Q: How can a small protein grip a surface where oily side chains lie among polar and charged ones? It has to cover the hydrocarbon without stranding groups that need water or a partner. The target is a transcriptional repressor from Chloroflexota, possibly one domain of it.

Target sequence: MIELATAGADFTVDDLWQSLRQKEPRLGRATVYRSVEILVNAGLLDRIEFADGRHHYRICGERHHHHLTCTQCHRVVEVDICLPAEQFKAIGQQTGFAIEGHSITLFGRCARCTAHR

Starting minibinder: SLEEPLRRLERTVEEFDRENPGGPAEGEIAIERLKDKDGRPYFKITVTMRRNGKERVVVLYVSDSDLLVAHTMAVFYLLKLKKSQAKNQ

A: All structures and binding effects here are predicted by computation, and none is measured. The binder lays its second helix across the site, setting L68, H71, T72 and F76 against a largely helical target surface. Each variant is compared with the parent, the best design so far, and substitutions are always in the binder.

Q: What does V69I do?

A: It scores below the parent. Either side chain on the second helix rests against target L20, while binder E3 loses its salt bridge to target K23. The extra carbon finds no new partner.

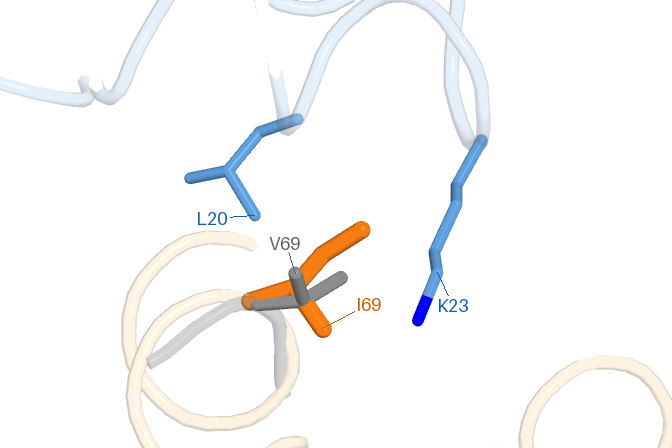
V69I near target L20 and K23, with the old binder overlaid on the new pose, the old side chain gray, the new orange and target residues blue. In every panel, a dashed line is a polar contact in that particular model; the discussion ignores those that don't recur across predictions.

Q: And F43Y/V69I/T72I?

A: This also scores below the parent. On the second strand, Y43 only grazes target L44, which phenylalanine covers. I69 adds target I2, and I72 reaches more leucines but gives up a side-chain hydrogen bond to target S35. Binder E3 again loses its salt bridge. No single substitution can be blamed.

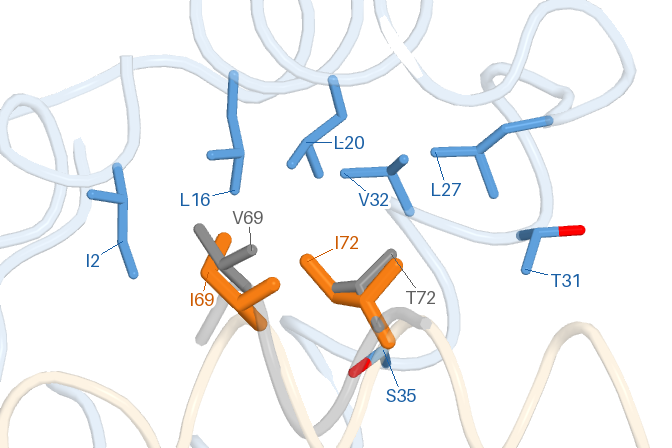
T72I and V69I among target I2, L16, L20, L27 and S35.

Q: What about I31N, on the first strand?

A: It scores level with the parent and is not kept. Asparagine touches target L44 as isoleucine does, so this position seems to tolerate a polar group, despite some contacts changing elsewhere.

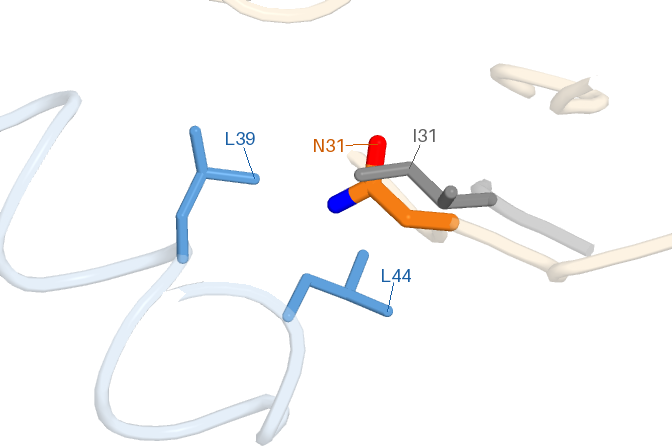
I31N beside target L39 and L44.

Q: How does L68F/M73F/K80I fare?

A: It scores far below the parent, with no reliable placement on the target. In the parent, L68 nestles against target F11 and L16, M73 meets target E24, and K80 lies near target R26. The rings may crowd the interface, but that is an inference.

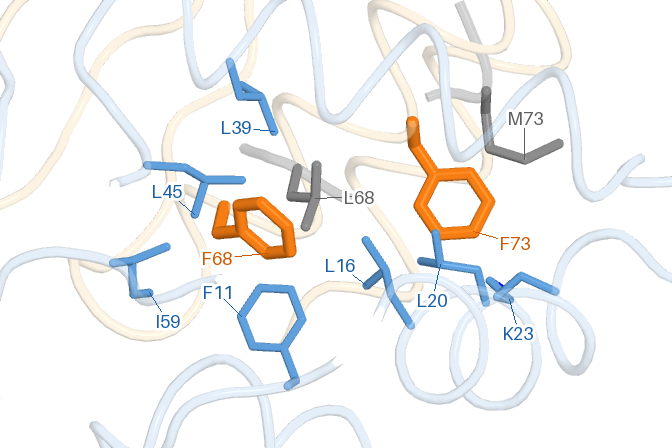
L68F and M73F with target F11, L16, L20 and K23.

Q: What happens with F76L alone?

A: The variant scores far below the parent, and its binding geometry is uncertain. F76 lies against target E24, R26 and L27. Charged residues have hydrocarbon stems, which a broad ring probably covers better than leucine can.

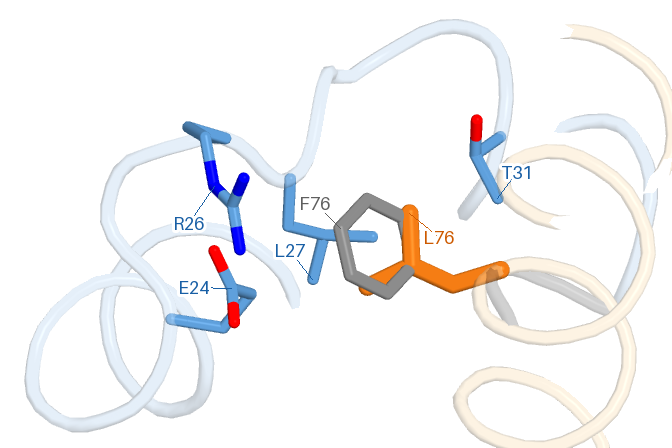
F76L overlaid on the parent's pose, near target E24, R26 and L27.

Q: And R33S/L68Y/L79Y?

A: Again it scores far below the parent, without a dependable pose. The substitutions replace R33, a strand residue that hydrogen bonds to the target C60 backbone, L68 against target F11 and L16, and L79 against target R34. Their effects cannot be separated.

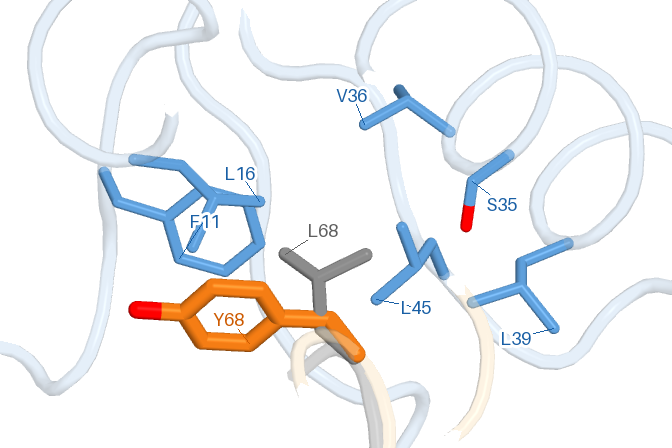
L68Y overlaid on the parent's pose, among target F11, L16 and L39.

Q: What comes of K35I/S63N/S65K?

A: It scores above the parent, and all three substitutions carry forward. On the first strand, I35 gives up lysine's salt bridge to target E62. Loop position 63 and helix position 65 make no lasting target contact before or after. The contacts do not explain this gain.

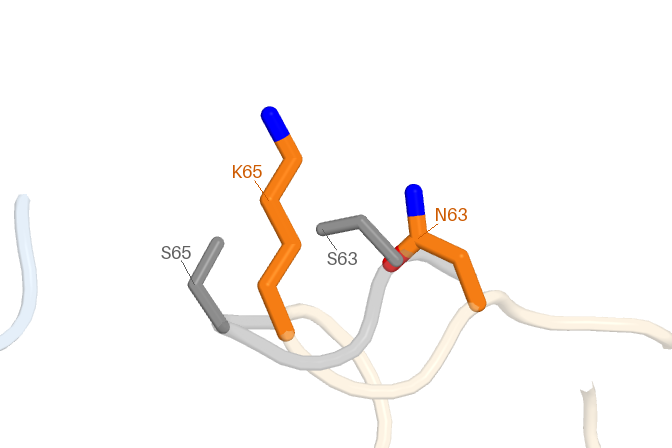
S65K and S63N, with no target residue near enough to draw.

Q: What does T72I do by itself?

A: It scores far below the new parent. Isoleucine adds contact with target L16 and L27 and keeps the backbone hydrogen bond to target S35, but lacks threonine's hydroxyl for the side-chain bond. Binder V75 also loses touch with that serine. Extra oily contact apparently cannot repay the loss of a polar partner.

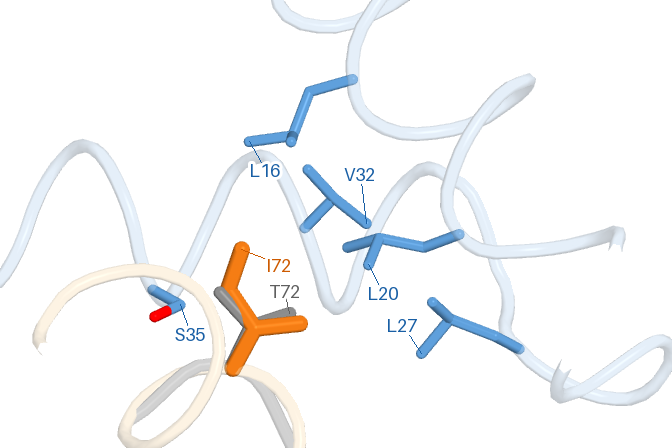
T72I surrounded by target L16, L20, L27, V32 and S35.

Q: How about L68T/V75L/L79Y?

A: That scores far below the parent and cannot be placed with confidence. Threonine offers less hydrocarbon where L68 meets target F11 and L16, while larger residues replace V75 and L79 near target T31. Either change could spoil the fit.

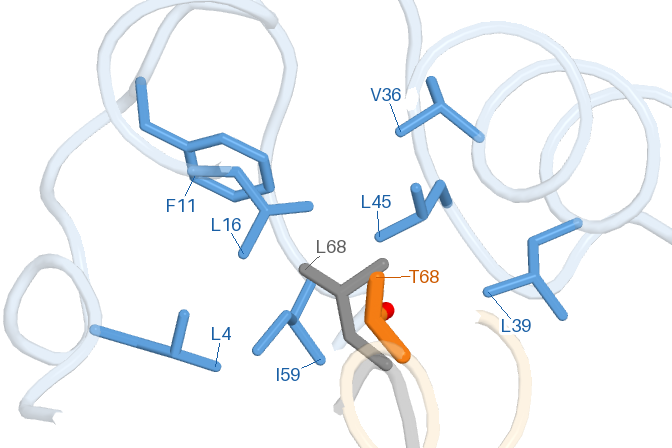
L68T overlaid on the parent's pose, near target F11, L16 and L39.

Q: And K65R/H71F/F76K?

A: It too scores far below the parent, with no trustworthy pose. K65 has no stable contact to lose, but phenylalanine cannot reproduce the hydrogen bond from H71 to target S35. Lysine at 76 also replaces a ring with a positive charge where target R26 would sit.

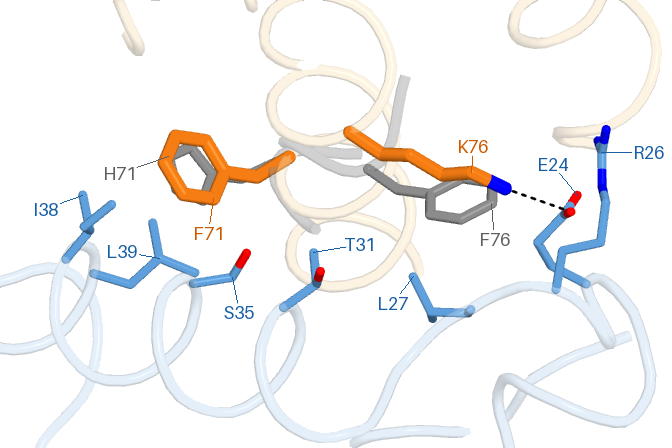
H71F and F76K with target E24, R26, L27, S35, I38 and L39.

Q: Where does E3R/F43Y/L68E land?

A: It scores far below the parent, and its position on the target is unresolved. In this parent E3 has no steady partner and F43 touches target L44. Placing a carboxylate at 68, against oily target F11 and L16, is a plausible cause, though not an isolated one.

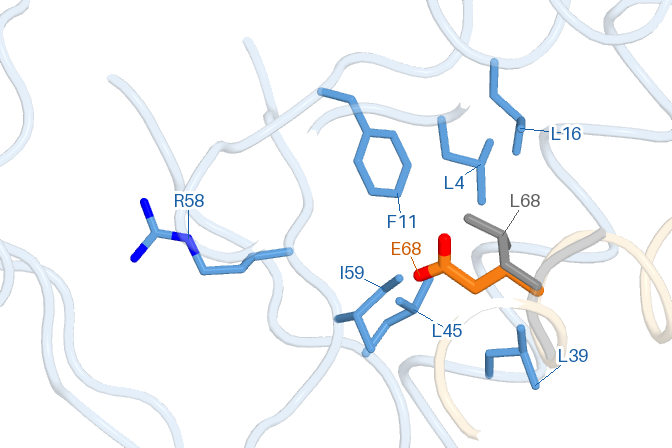
L68E overlaid on the parent's pose, among target F11, L16, L39 and I59.

Q: What about D64Q, at the start of the second helix?

A: This scores above the parent and is kept. Aspartate just brushes target I59, whereas glutamine lies against it and hydrogen bonds to the target C60 backbone. Its longer reach and its amide, which can donate as well as accept, probably help. Binder L68 also gains contact with target L39.

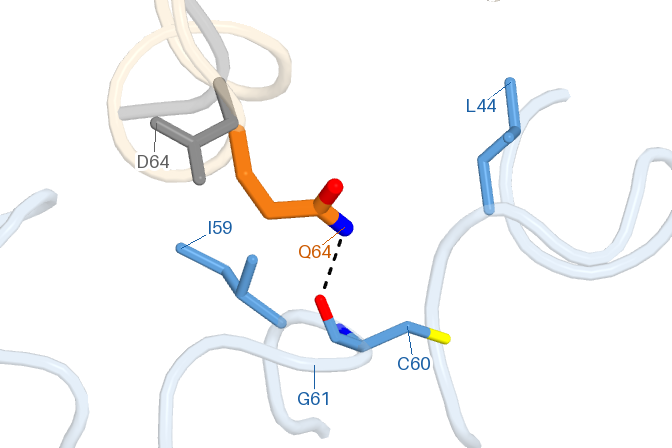
D64Q beside target I59, C60 and G61.

Q: How does F43A/D66M/L79F compare?

A: It scores below the parent. Alanine loses the contact with target L44, although binder R33 now touches that residue. Position 66 stays unengaged, and F79 loses leucine's faint contact with target T31 and R34. The added hydrophobic groups cover nothing on the target.

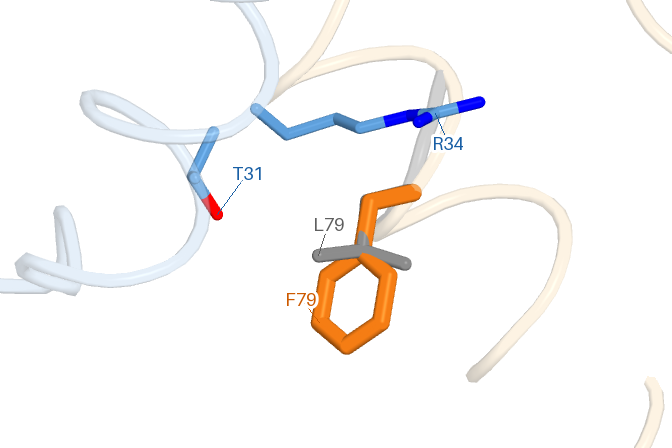
L79F near target T31 and R34.

Q: What does F76L do in this parent?

A: Once more it scores far below, this time with a pose to inspect. Leucine keeps target E24 and L27 but loses target R26, supporting the idea that the ring's breadth matters. A new salt bridge from binder K80 to target E24 does not compensate.

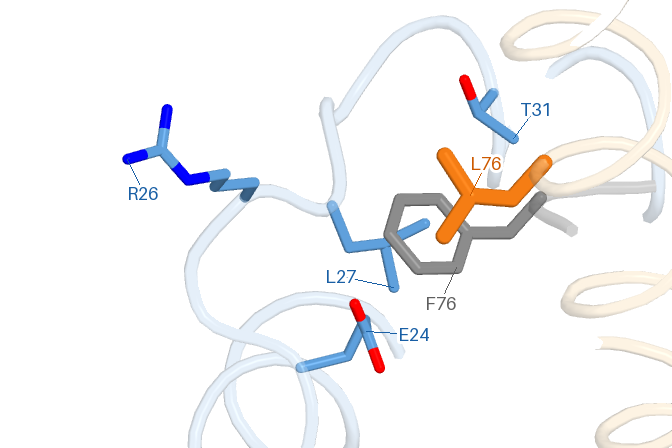
F76L with target E24, R26, L27 and T31.

Q: And L68I/H71I/F76H?

A: The combination scores far below the parent. I68 keeps leucine's partners and adds target I59. I71 retains its packing but drops the hydrogen bond to target S35, as does the backbone of binder T72. H76 bonds to target E24 while losing target R26. Those losses may outweigh the additions.

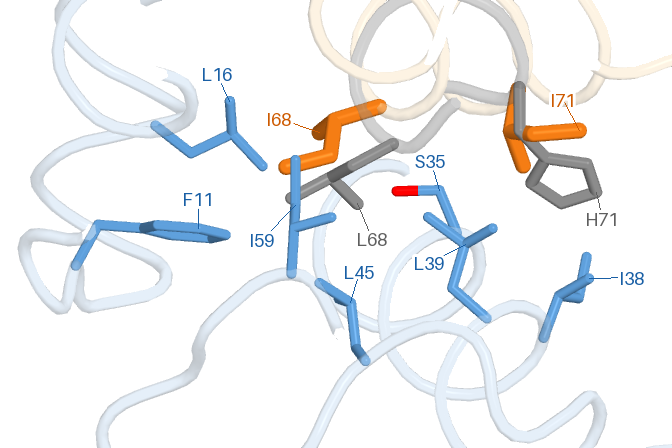
L68I and H71I among target F11, L16, S35, I38 and L39.

Q: What does K65H change?

A: It scores about the same as the parent, so lysine stays. In this background both residues touch target T6, a contact that seems undemanding.

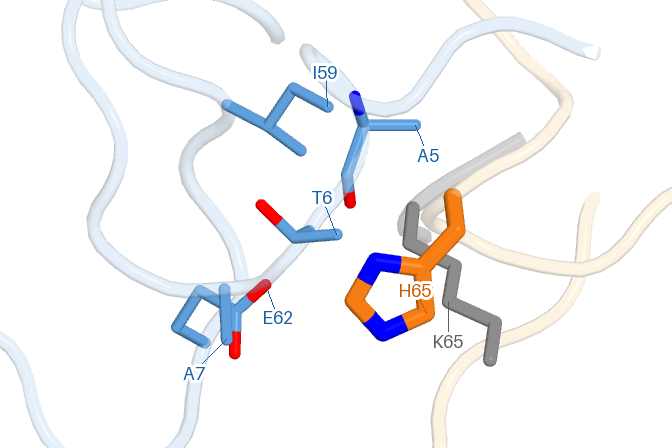
K65H near target T6, I59 and E62.

Q: How about E3D/L68F/H71N?

A: It scores far below the parent, and the binder shifts. F68 leaves target F11 and picks up target L20 and V36. N71 still hydrogen bonds to target S35 but loses target I38, while D3 merely skims target K23. Keeping a bond to the serine is apparently not enough.

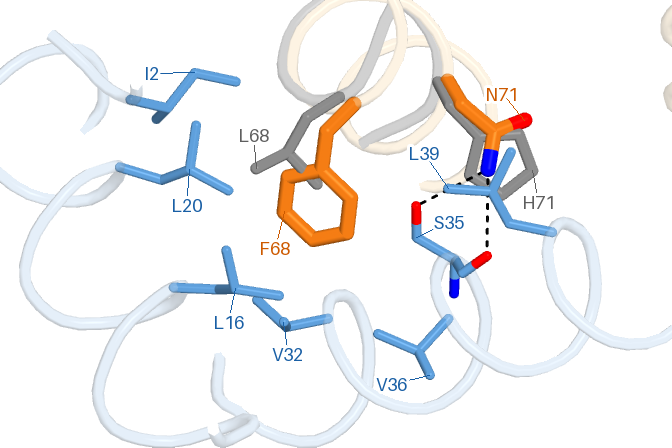
L68F and H71N near target L16, L20, S35 and L39, with the old binder overlaid on the new pose.

Q: What happens with K65S/L79E/K83E?

A: It scores above the parent and replaces it. Where leucine hardly reaches target T31 and R34, E79 hydrogen bonds to the threonine and forms a salt bridge with the arginine. S65 trades target T6 for a light touch on target I59, and position 83 remains without a partner. Target R26 gains a salt bridge to binder E10 and is no longer close to binder K80. Better charge matching is a likely explanation, though L79E is not isolated.

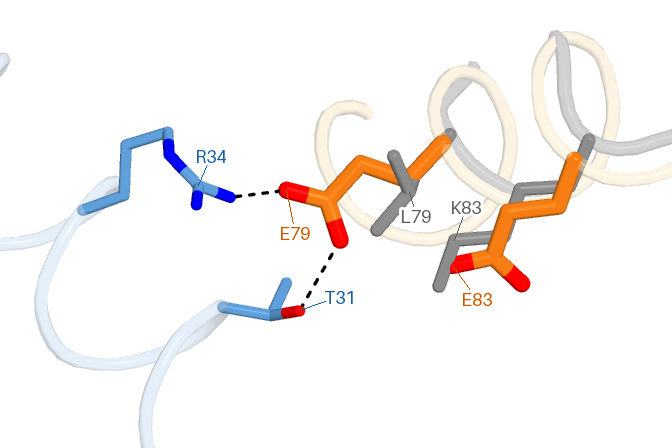
L79E and K83E with target T31 and R34.

Q: And Q64N/L68Y/H71W?

A: This scores far below the parent. The shorter N64 loses the bond to the target C60 backbone, and Y68 loses target L39. W71 preserves histidine's partners, yet binder V75 and E79 stop packing against target T31. The larger rings may disturb how the helix sits.

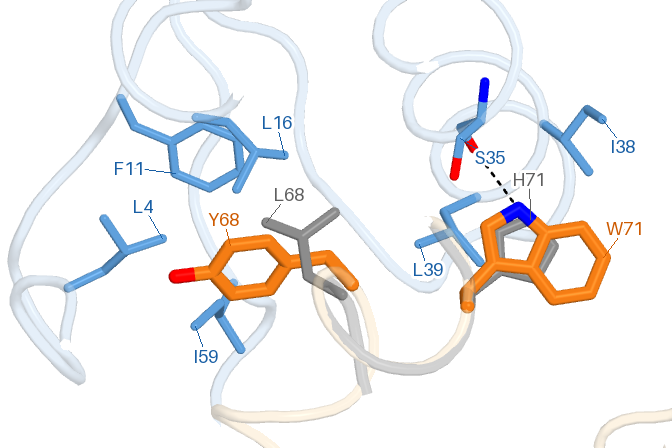
L68Y and H71W among target F11, L16, S35, I38 and L39.

Q: Which design is best overall?

A: The one carrying K35I/S63N/D64Q/S65S/L79E/K83E in effect, since position 65 returns to its original serine and only the other five differ. It scores far above the start, with a confidently predicted interface.

Final sequence: SLEEPLRRLERTVEEFDRENPGGPAEGEIAIERLIDKDGRPYFKITVTMRRNGKERVVVLYVNQSDLLVAHTMAVFYLEKLKESQAKNQ

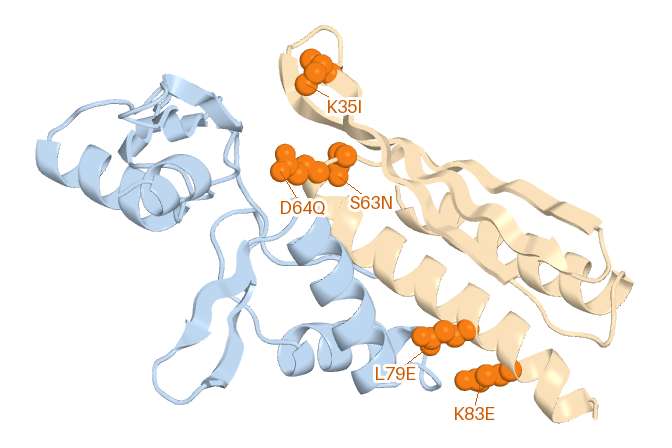
The final complex, with the target pale blue, the binder pale orange and side chains that differ from the start as orange spheres.

Q: What does this target want from a binder?

A: The predictions favor a helix with a closely fitted hydrophobic face and well-placed polar groups. Single substitutions give the clearest support for T72, whose hydroxyl pairs with target S35, for F76, whose ring spans target E24, R26 and L27, and for Q64, whose amide reaches the target C60 backbone. Combined substitutions suggest leucine at 68 against target F11, L16 and L39, histidine at 71 to both pack and bond to target S35, and glutamate at 79 facing target T31 and R34.

The predictions disfavor shrinking the ring at 76, trading the hydroxyl at 72 for hydrocarbon, or enlarging V69 to isoleucine. With less certainty, they argue against aromatic or polar residues at 68 and against replacing H71.